# Reading a minibinder interface, one mutation at a time

Our target was a DUF5615 domain-containing protein from Actinomycetota.

Target sequence: MRLLLDEMIGAVVAEQLRKRGHDVVAVQDRGQAHLRGADDCVVLSHAHDERRAVVSDNVPDFFRCHQRRIEAGLSHHGLLFFTNDTFPRHRHDLFVGQVIAALERALQASPQDDGSGWVRWLT

Starting minibinder: SLFQRLFAAASKKLRRMDLSDPPRVLRQMIEFTERFLRANGVHDPEEIQLHKRIVVLLAREFIEDN

Structure prediction before any mutation:
């Protein structure tokens, strides 16, 4: 499974997951600057073209994009949602470590995606 | 955000529910979602329906995991 981390997730998370051998990019990476501030549906379309699941806490906006794609007969390679209840943000260093651990568990447990347009909660 | 508050409230409600009747759980979570949104000033039917679909996904995954 290949990931695109939305802009609320720092580039350090993608860097650490890459060091662990995972194919992960972030909107905040230098090579992805064209996605910063982009509409969520553009981000999802770009992720689809690169066969990446999107990781985000902007649930309503991405879910709306998901529905629009399905209604248009299109798909995507996955949405992984989280919320403040999933990862408390009161300490930034705890957040980064918790997100890395949860994403690594998801990456190790998930089969290669078939472009089914799945939506799941990160735990 | 309003969604974060909805998600937290929905999760809390699910943890307290009897899950032995999944259709009843889903109906109650759909009704809860609409009441929550209307109480917080959201009256657009499309926005309400969107959030209902999101909460159904949460509830289905919660039932499957418990």

None of these binders was made or tested; their structures and binding effects are all computed predictions.

## 1. Ile54Asn

Let's begin in the binder's third helix, where Ile54 rested against the target's Val59, Phe63 and Trp121. With asparagine there, the candidate was predicted to bind far more weakly than the start, which remained our working design. No reliable bound arrangement emerged. Asparagine is close to isoleucine in size, so the likely problem was a polar amide giving up water to sit among greasy side chains.

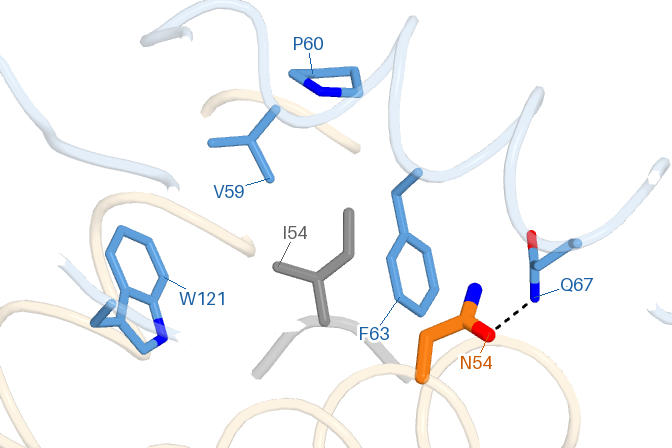
Ile54Asn, with the old side chain in gray, the new one in orange, and target residues including Val59, Phe63 and Trp121 in blue. In every panel, a dashed line is a polar contact in that particular model; only those that persist from model to model count as bonds in the text.

## 2. Leu50Phe

One turn back along that helix, Leu50 lay against the target's Pro60, Phe63 and Arg64. Changing it to phenylalanine was predicted to impair binding severely. The ring kept those partners and reached the target's Gln67, but binder Arg53 lost its packing and hydrogen bond with Gln67, and binder Gln4 came off target Thr83. The extra bulk probably crowded a neighbor and shifted the fit.

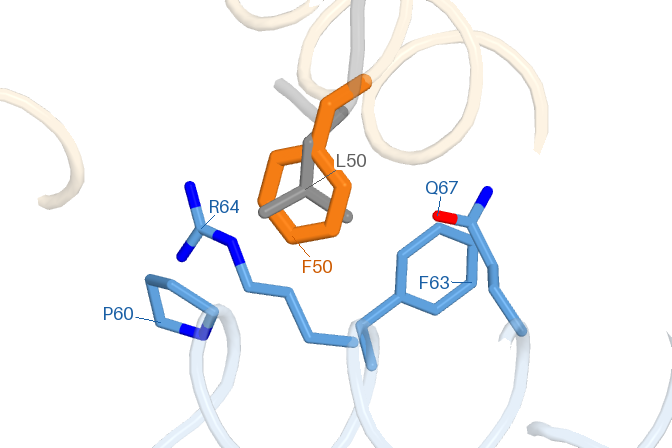
Leu50Phe beside target Pro60, Phe63, Arg64 and Gln67.

## 3. Phe3Lys

Now over to the binder's first helix, where Phe3 covered the target's Val59 and Pro60. Predicted affinity was far lower with lysine, and the binder could not be placed with confidence. Presumably a flexible chain ending in a charge was a poor substitute for a broad ring on this nonpolar surface.

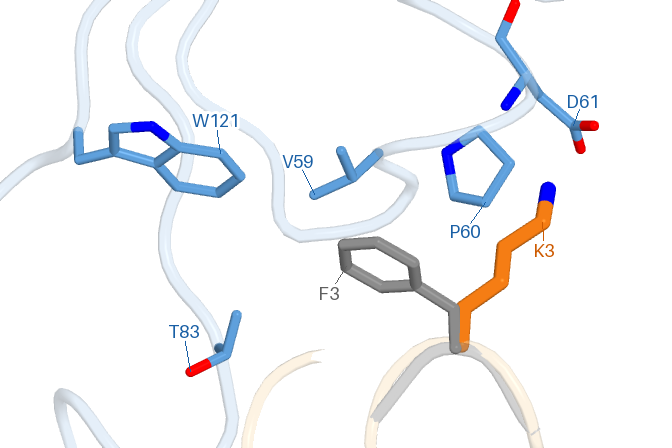
Phe3Lys laid onto the earlier design's pose, near target Val59, Pro60 and Trp121.

## 4. Ile54Leu

What about exchanging binder Ile54, on target Val59, Phe63 and Trp121, for its isomer? The leucine candidate was expected to be a weaker binder. It held Val59 and Phe63 but lost Trp121, while binder Arg53 stopped leaning on target Gln67. Leucine branches one carbon farther from the backbone, which suggests that shape mattered here along with hydrophobicity.

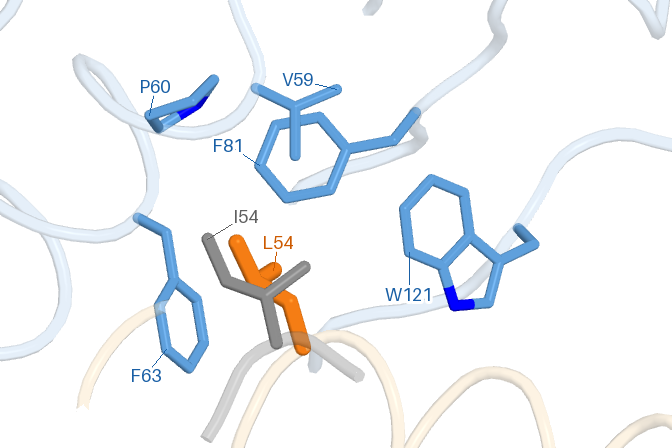
Ile54Leu among target Val59, Pro60, Phe63, Phe81 and Trp121.

## 5. Arg53Asn

Arg53, in the binder's third helix, lay along the target's Phe63 and Gln67 and hydrogen-bonded to the latter. Asparagine was predicted to improve binding, and this candidate became the working design. The shorter residue kept the Phe63 contact and the hydrogen bond, giving up only the packing against Gln67. The contacts alone don't explain the gain; perhaps a less flexible side chain made the bond at a lower entropic cost.

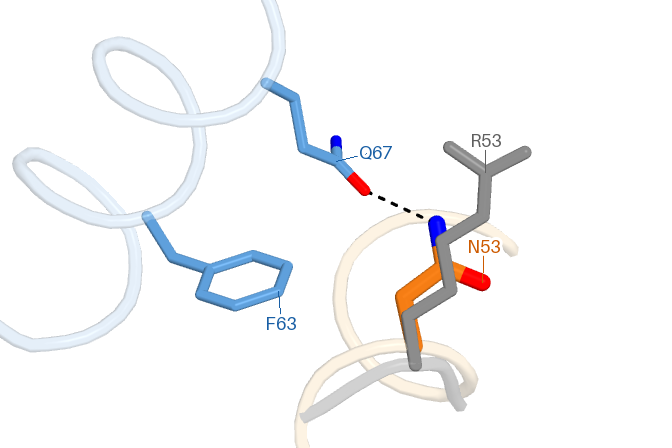
Arg53Asn with target Phe63 and Gln67.

## 6. Ile54Val

In the new working design, binder Ile54 touched target Pro60 as well as Val59, Phe63 and Trp121. When it became valine, predicted affinity was lower. Valine retained all but Pro60. It branches as isoleucine does but has one carbon fewer, so it probably left the space underfilled.

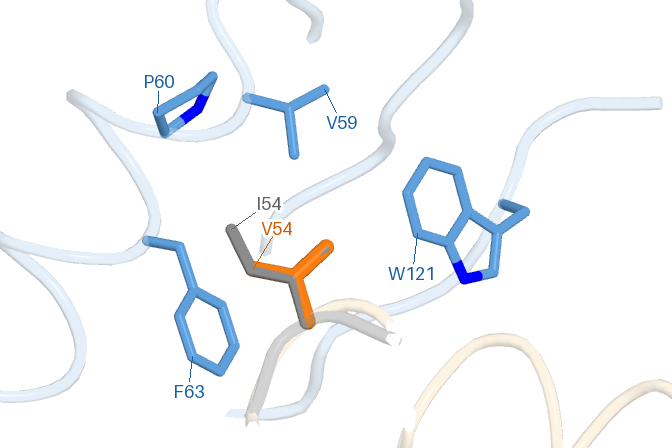
Ile54Val against target Val59, Pro60, Phe63 and Trp121.

## 7. Leu57Ile

A turn farther along, binder Leu57 was now resting on the target's Val119. The isoleucine candidate was predicted to bind more weakly. Yet notice that it kept Val119 and added target Phe63, while binder Phe3 picked up target Trp121. Those contacts don't account for the result. Branching next to the backbone may have been awkward at this point in the helix.

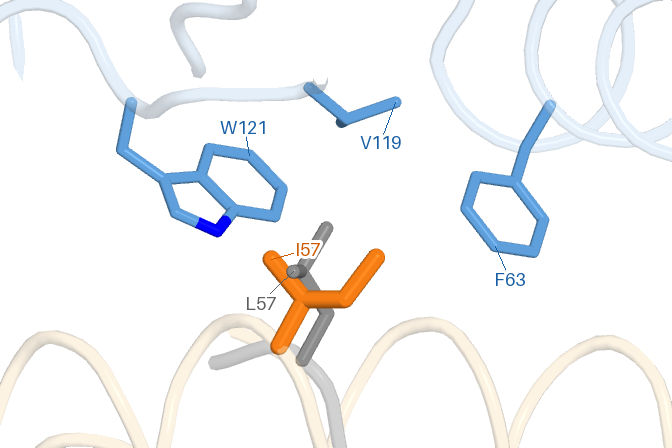
Leu57Ile near target Phe63, Val119 and Trp121.

## 8. Ile54Trp

Next, tryptophan replaced binder Ile54 amid the target's Val59, Pro60, Phe63 and Trp121. This candidate was expected to be a far weaker binder, and it gave no convincing complex. The likeliest reading is that a large, rigid indole could not fit a space that suited isoleucine.

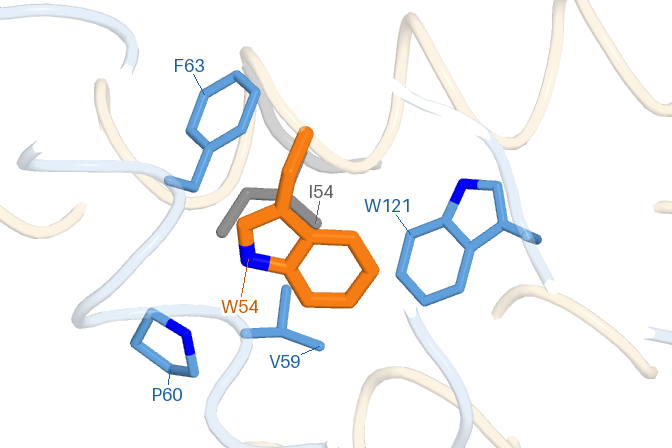
Ile54Trp with target Val59, Pro60, Phe63 and Trp121.

## 9. His51Phe

His51, also in the binder's third helix, only grazed the target's Pro60. Mutation to phenylalanine was predicted to impair binding. The new ring did settle onto Pro60, but the salt bridge between binder Glu47 and target Arg64 disappeared. Apparently the added nonpolar contact was worth less than the charge pair.

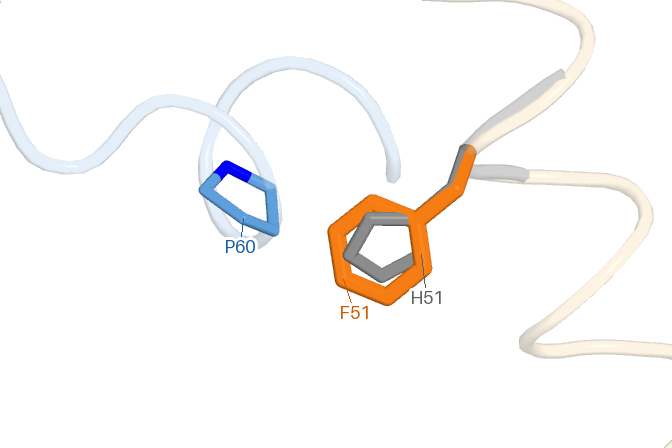
His51Phe next to target Pro60.

## 10. Ile54Arg

Here binder Ile54, with its target partners Val59, Pro60, Phe63 and Trp121, gave way to arginine. Predicted affinity was much lower, and the binder's position became uncertain. Arginine probably brought both excess length and a charge that was costly to bury, with the target's own positive Arg64 nearby.

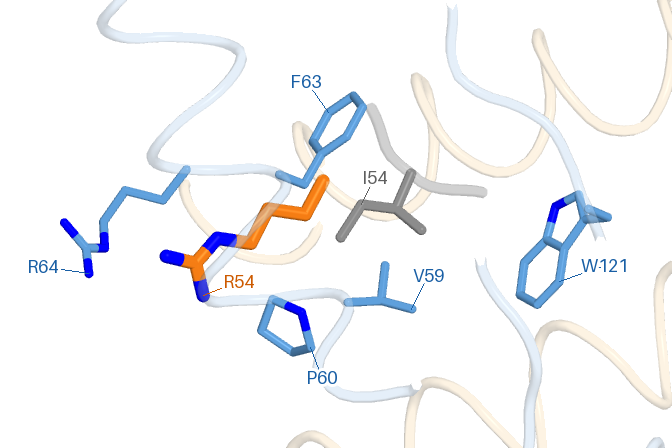
Ile54Arg among target Val59, Pro60, Phe63, Arg64 and Trp121.

## 11. Gln4Asp

Back on the first helix, binder Gln4 touched the target's Thr83 and Asn84 and hydrogen-bonded to the Asn84 backbone. With aspartate, predicted affinity was about the same, and the working design kept glutamine. The shorter side chain only brushed those residues and lost the bond. We can infer that these contacts contributed little, perhaps because water could replace them.

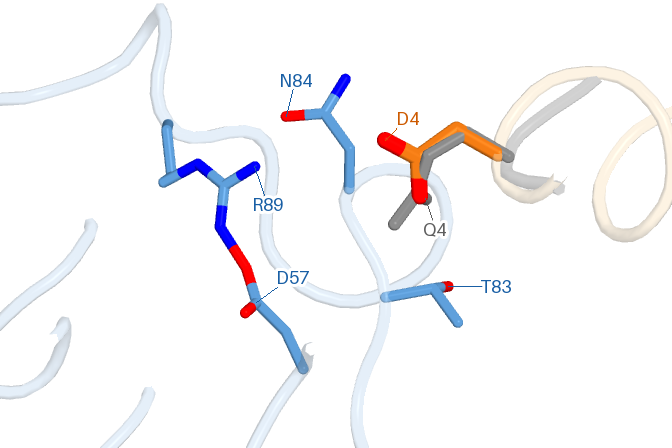
Gln4Asp near target Asp57, Thr83, Asn84 and Arg89.

## 12. Phe3Gly

Its neighbor, binder Phe3, still sat on target Val59 and Pro60. The glycine candidate was predicted to bind much more weakly, with no dependable placement on the target. Like lysine, glycine took away the ring, pointing to lost hydrophobic cover as the shared cause. It may also have loosened the helix.

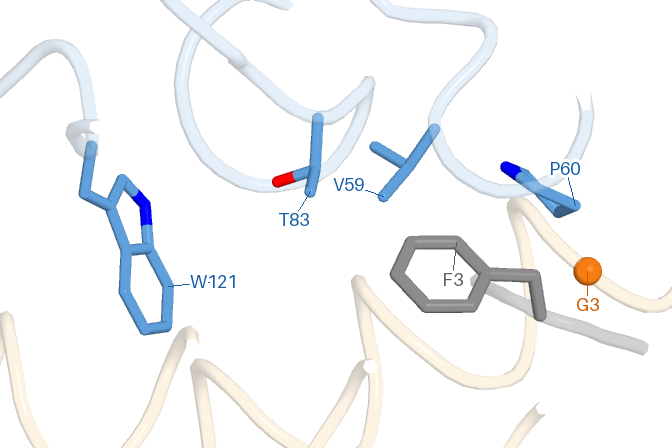
Phe3Gly beside target Val59, Pro60, Thr83 and Trp121.

## 13. Leu50Gln

This mutation put glutamine where binder Leu50 met the target's Pro60, Phe63 and Arg64. The result was expected to be a far weaker binder, and no well-defined complex was found. Glutamine has roughly leucine's reach, but its polar tip was probably ill suited to the proline and phenylalanine rings.

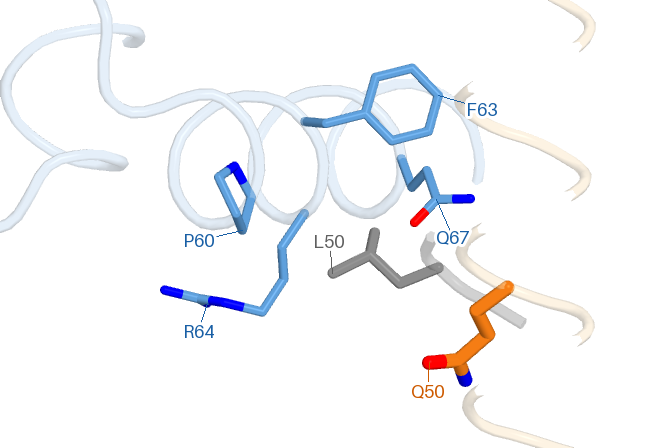
Leu50Gln with target Pro60, Phe63, Arg64 and Gln67.

## 14. Glu61Gln

Toward the end of the third helix, binder Glu61 leaned on the target's Trp121. With glutamine, predicted affinity was higher, so the mutation joined Arg53Asn in the working design. Gln61 stayed on Trp121, hydrogen-bonded to its backbone and also touched target Arg120, which formed a new salt bridge with binder Glu64. An amide can donate a hydrogen bond where a carboxylate cannot, and that may have helped seat this end of the helix against the target's strand.

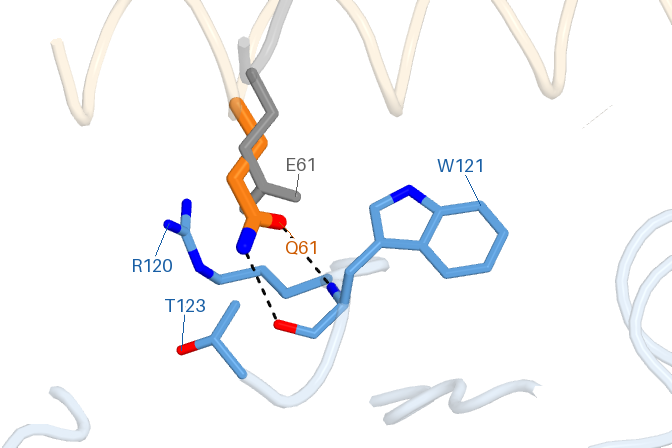
Glu61Gln alongside target Arg120, Trp121 and Thr123.

## 15. Ser11Arg

Ser11, in the binder's first helix, had no consistent contact with the target. Arginine was predicted to leave binding essentially unchanged and was not carried forward. It did reach the target's Asp85 to form a salt bridge. At the rim of the interface, that attraction may only have repaid the cost of ordering a long, well-hydrated side chain.

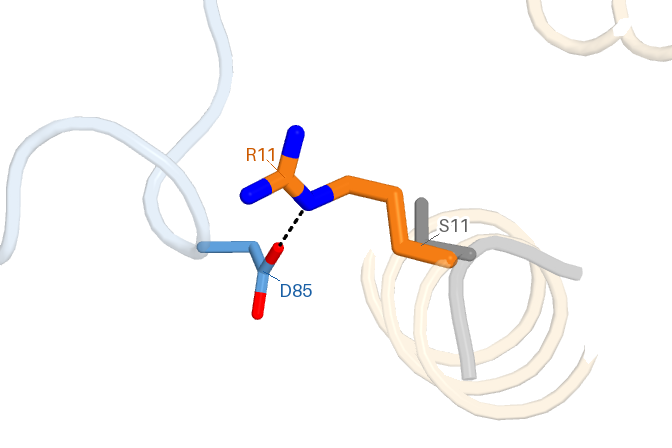
Ser11Arg with target Asp85.

## 16. Leu57Ser

By now, binder Leu57 lay against both Val119 and Trp121 of the target. The serine candidate was predicted to bind more tightly and became the working design. Ser57 touched target Phe63 and hydrogen-bonded to Trp121, while binder Asn53 gained packing against target Gln67. A small hydroxyl-bearing residue plausibly allowed a closer fit, with a bond that neither leucine's side chain nor isoleucine's could offer.

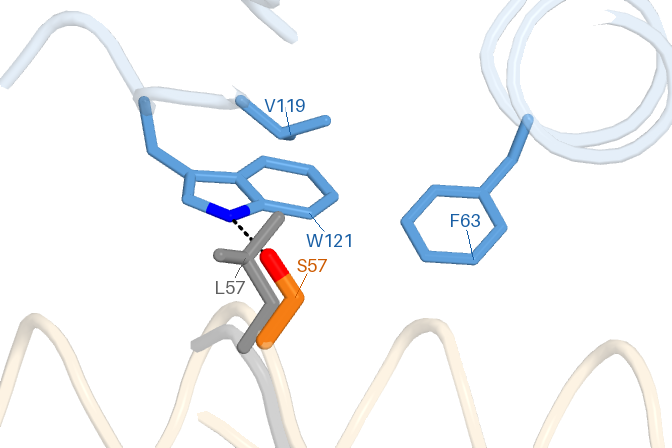
Leu57Ser near target Phe63, Val119 and Trp121.

## 17. Leu50Gln

With Ser57 and Gln61 in place, glutamine was tried again at binder Leu50, which still contacted target Pro60, Phe63 and Arg64. It was predicted to impair binding severely once more, leaving no trustworthy bound structure. The added hydrogen bonds apparently could not make up for losing leucine's nonpolar fit.

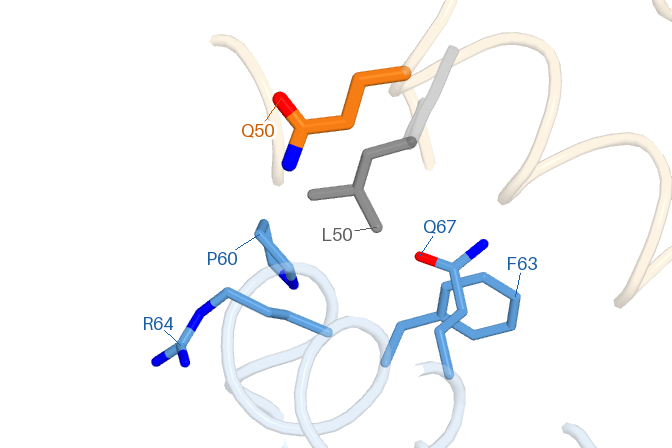
Leu50Gln beside target Pro60, Phe63, Arg64 and Gln67.

## What this target wants from a binder

The best of the series was candidate 16, carrying Arg53Asn + Leu57Ser + Glu61Gln. It was expected to be a far stronger binder than the start, and its interface was modelled with confidence.

Final sequence: SLFQRLFAAASKKLRRMDLSDPPRVLRQMIEFTERFLRANGVHDPEEIQLHKNIVVSLARQFIEDN

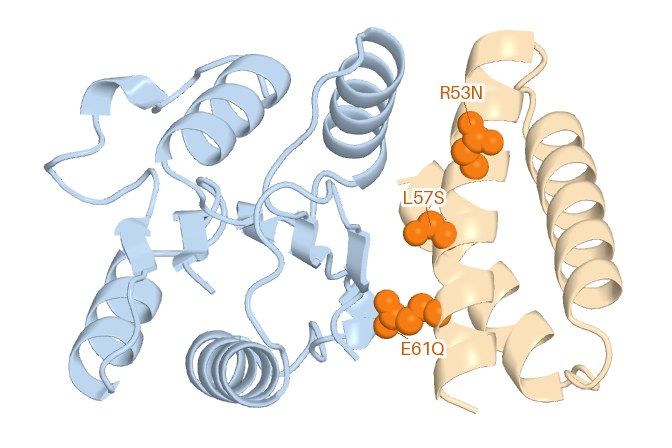
The whole final complex, with the target in pale blue, the binder in pale orange and the side chains of Arg53Asn + Leu57Ser + Glu61Gln as orange spheres.

So what should we take away? The predictions favored a closely fitted hydrophobic center, with binder Phe3, Leu50 and Ile54 covering the target's Val59, Pro60, Phe63 and Trp121. Position 54 preferred isoleucine even to leucine and valine, position 50 preferred leucine to a ring or an amide, and position 3 preferred its aromatic ring to lysine or glycine. Binder Phe7 and Leu58 also lay against Trp121, though neither was varied.

Beside that center, the predictions favored neutral hydrogen-bonding residues on the binder: asparagine at 53 for target Gln67, serine at 57 for target Trp121, and glutamine at 61 for the Trp121 backbone. The salt bridge from binder Glu47 to target Arg64 looked worth preserving, although no mutation tested it directly. Binder positions 4 and 11 were indifferent to the substitution tried at each.

Finally, the predictions argued against charge, polarity or a marked change of size in the hydrophobic center, and against isoleucine at 57. They also cautioned against chasing extra contacts: phenylalanine at binder position 50 or 51 touched more of the target, but existing polar interactions were lost and predicted affinity was lower.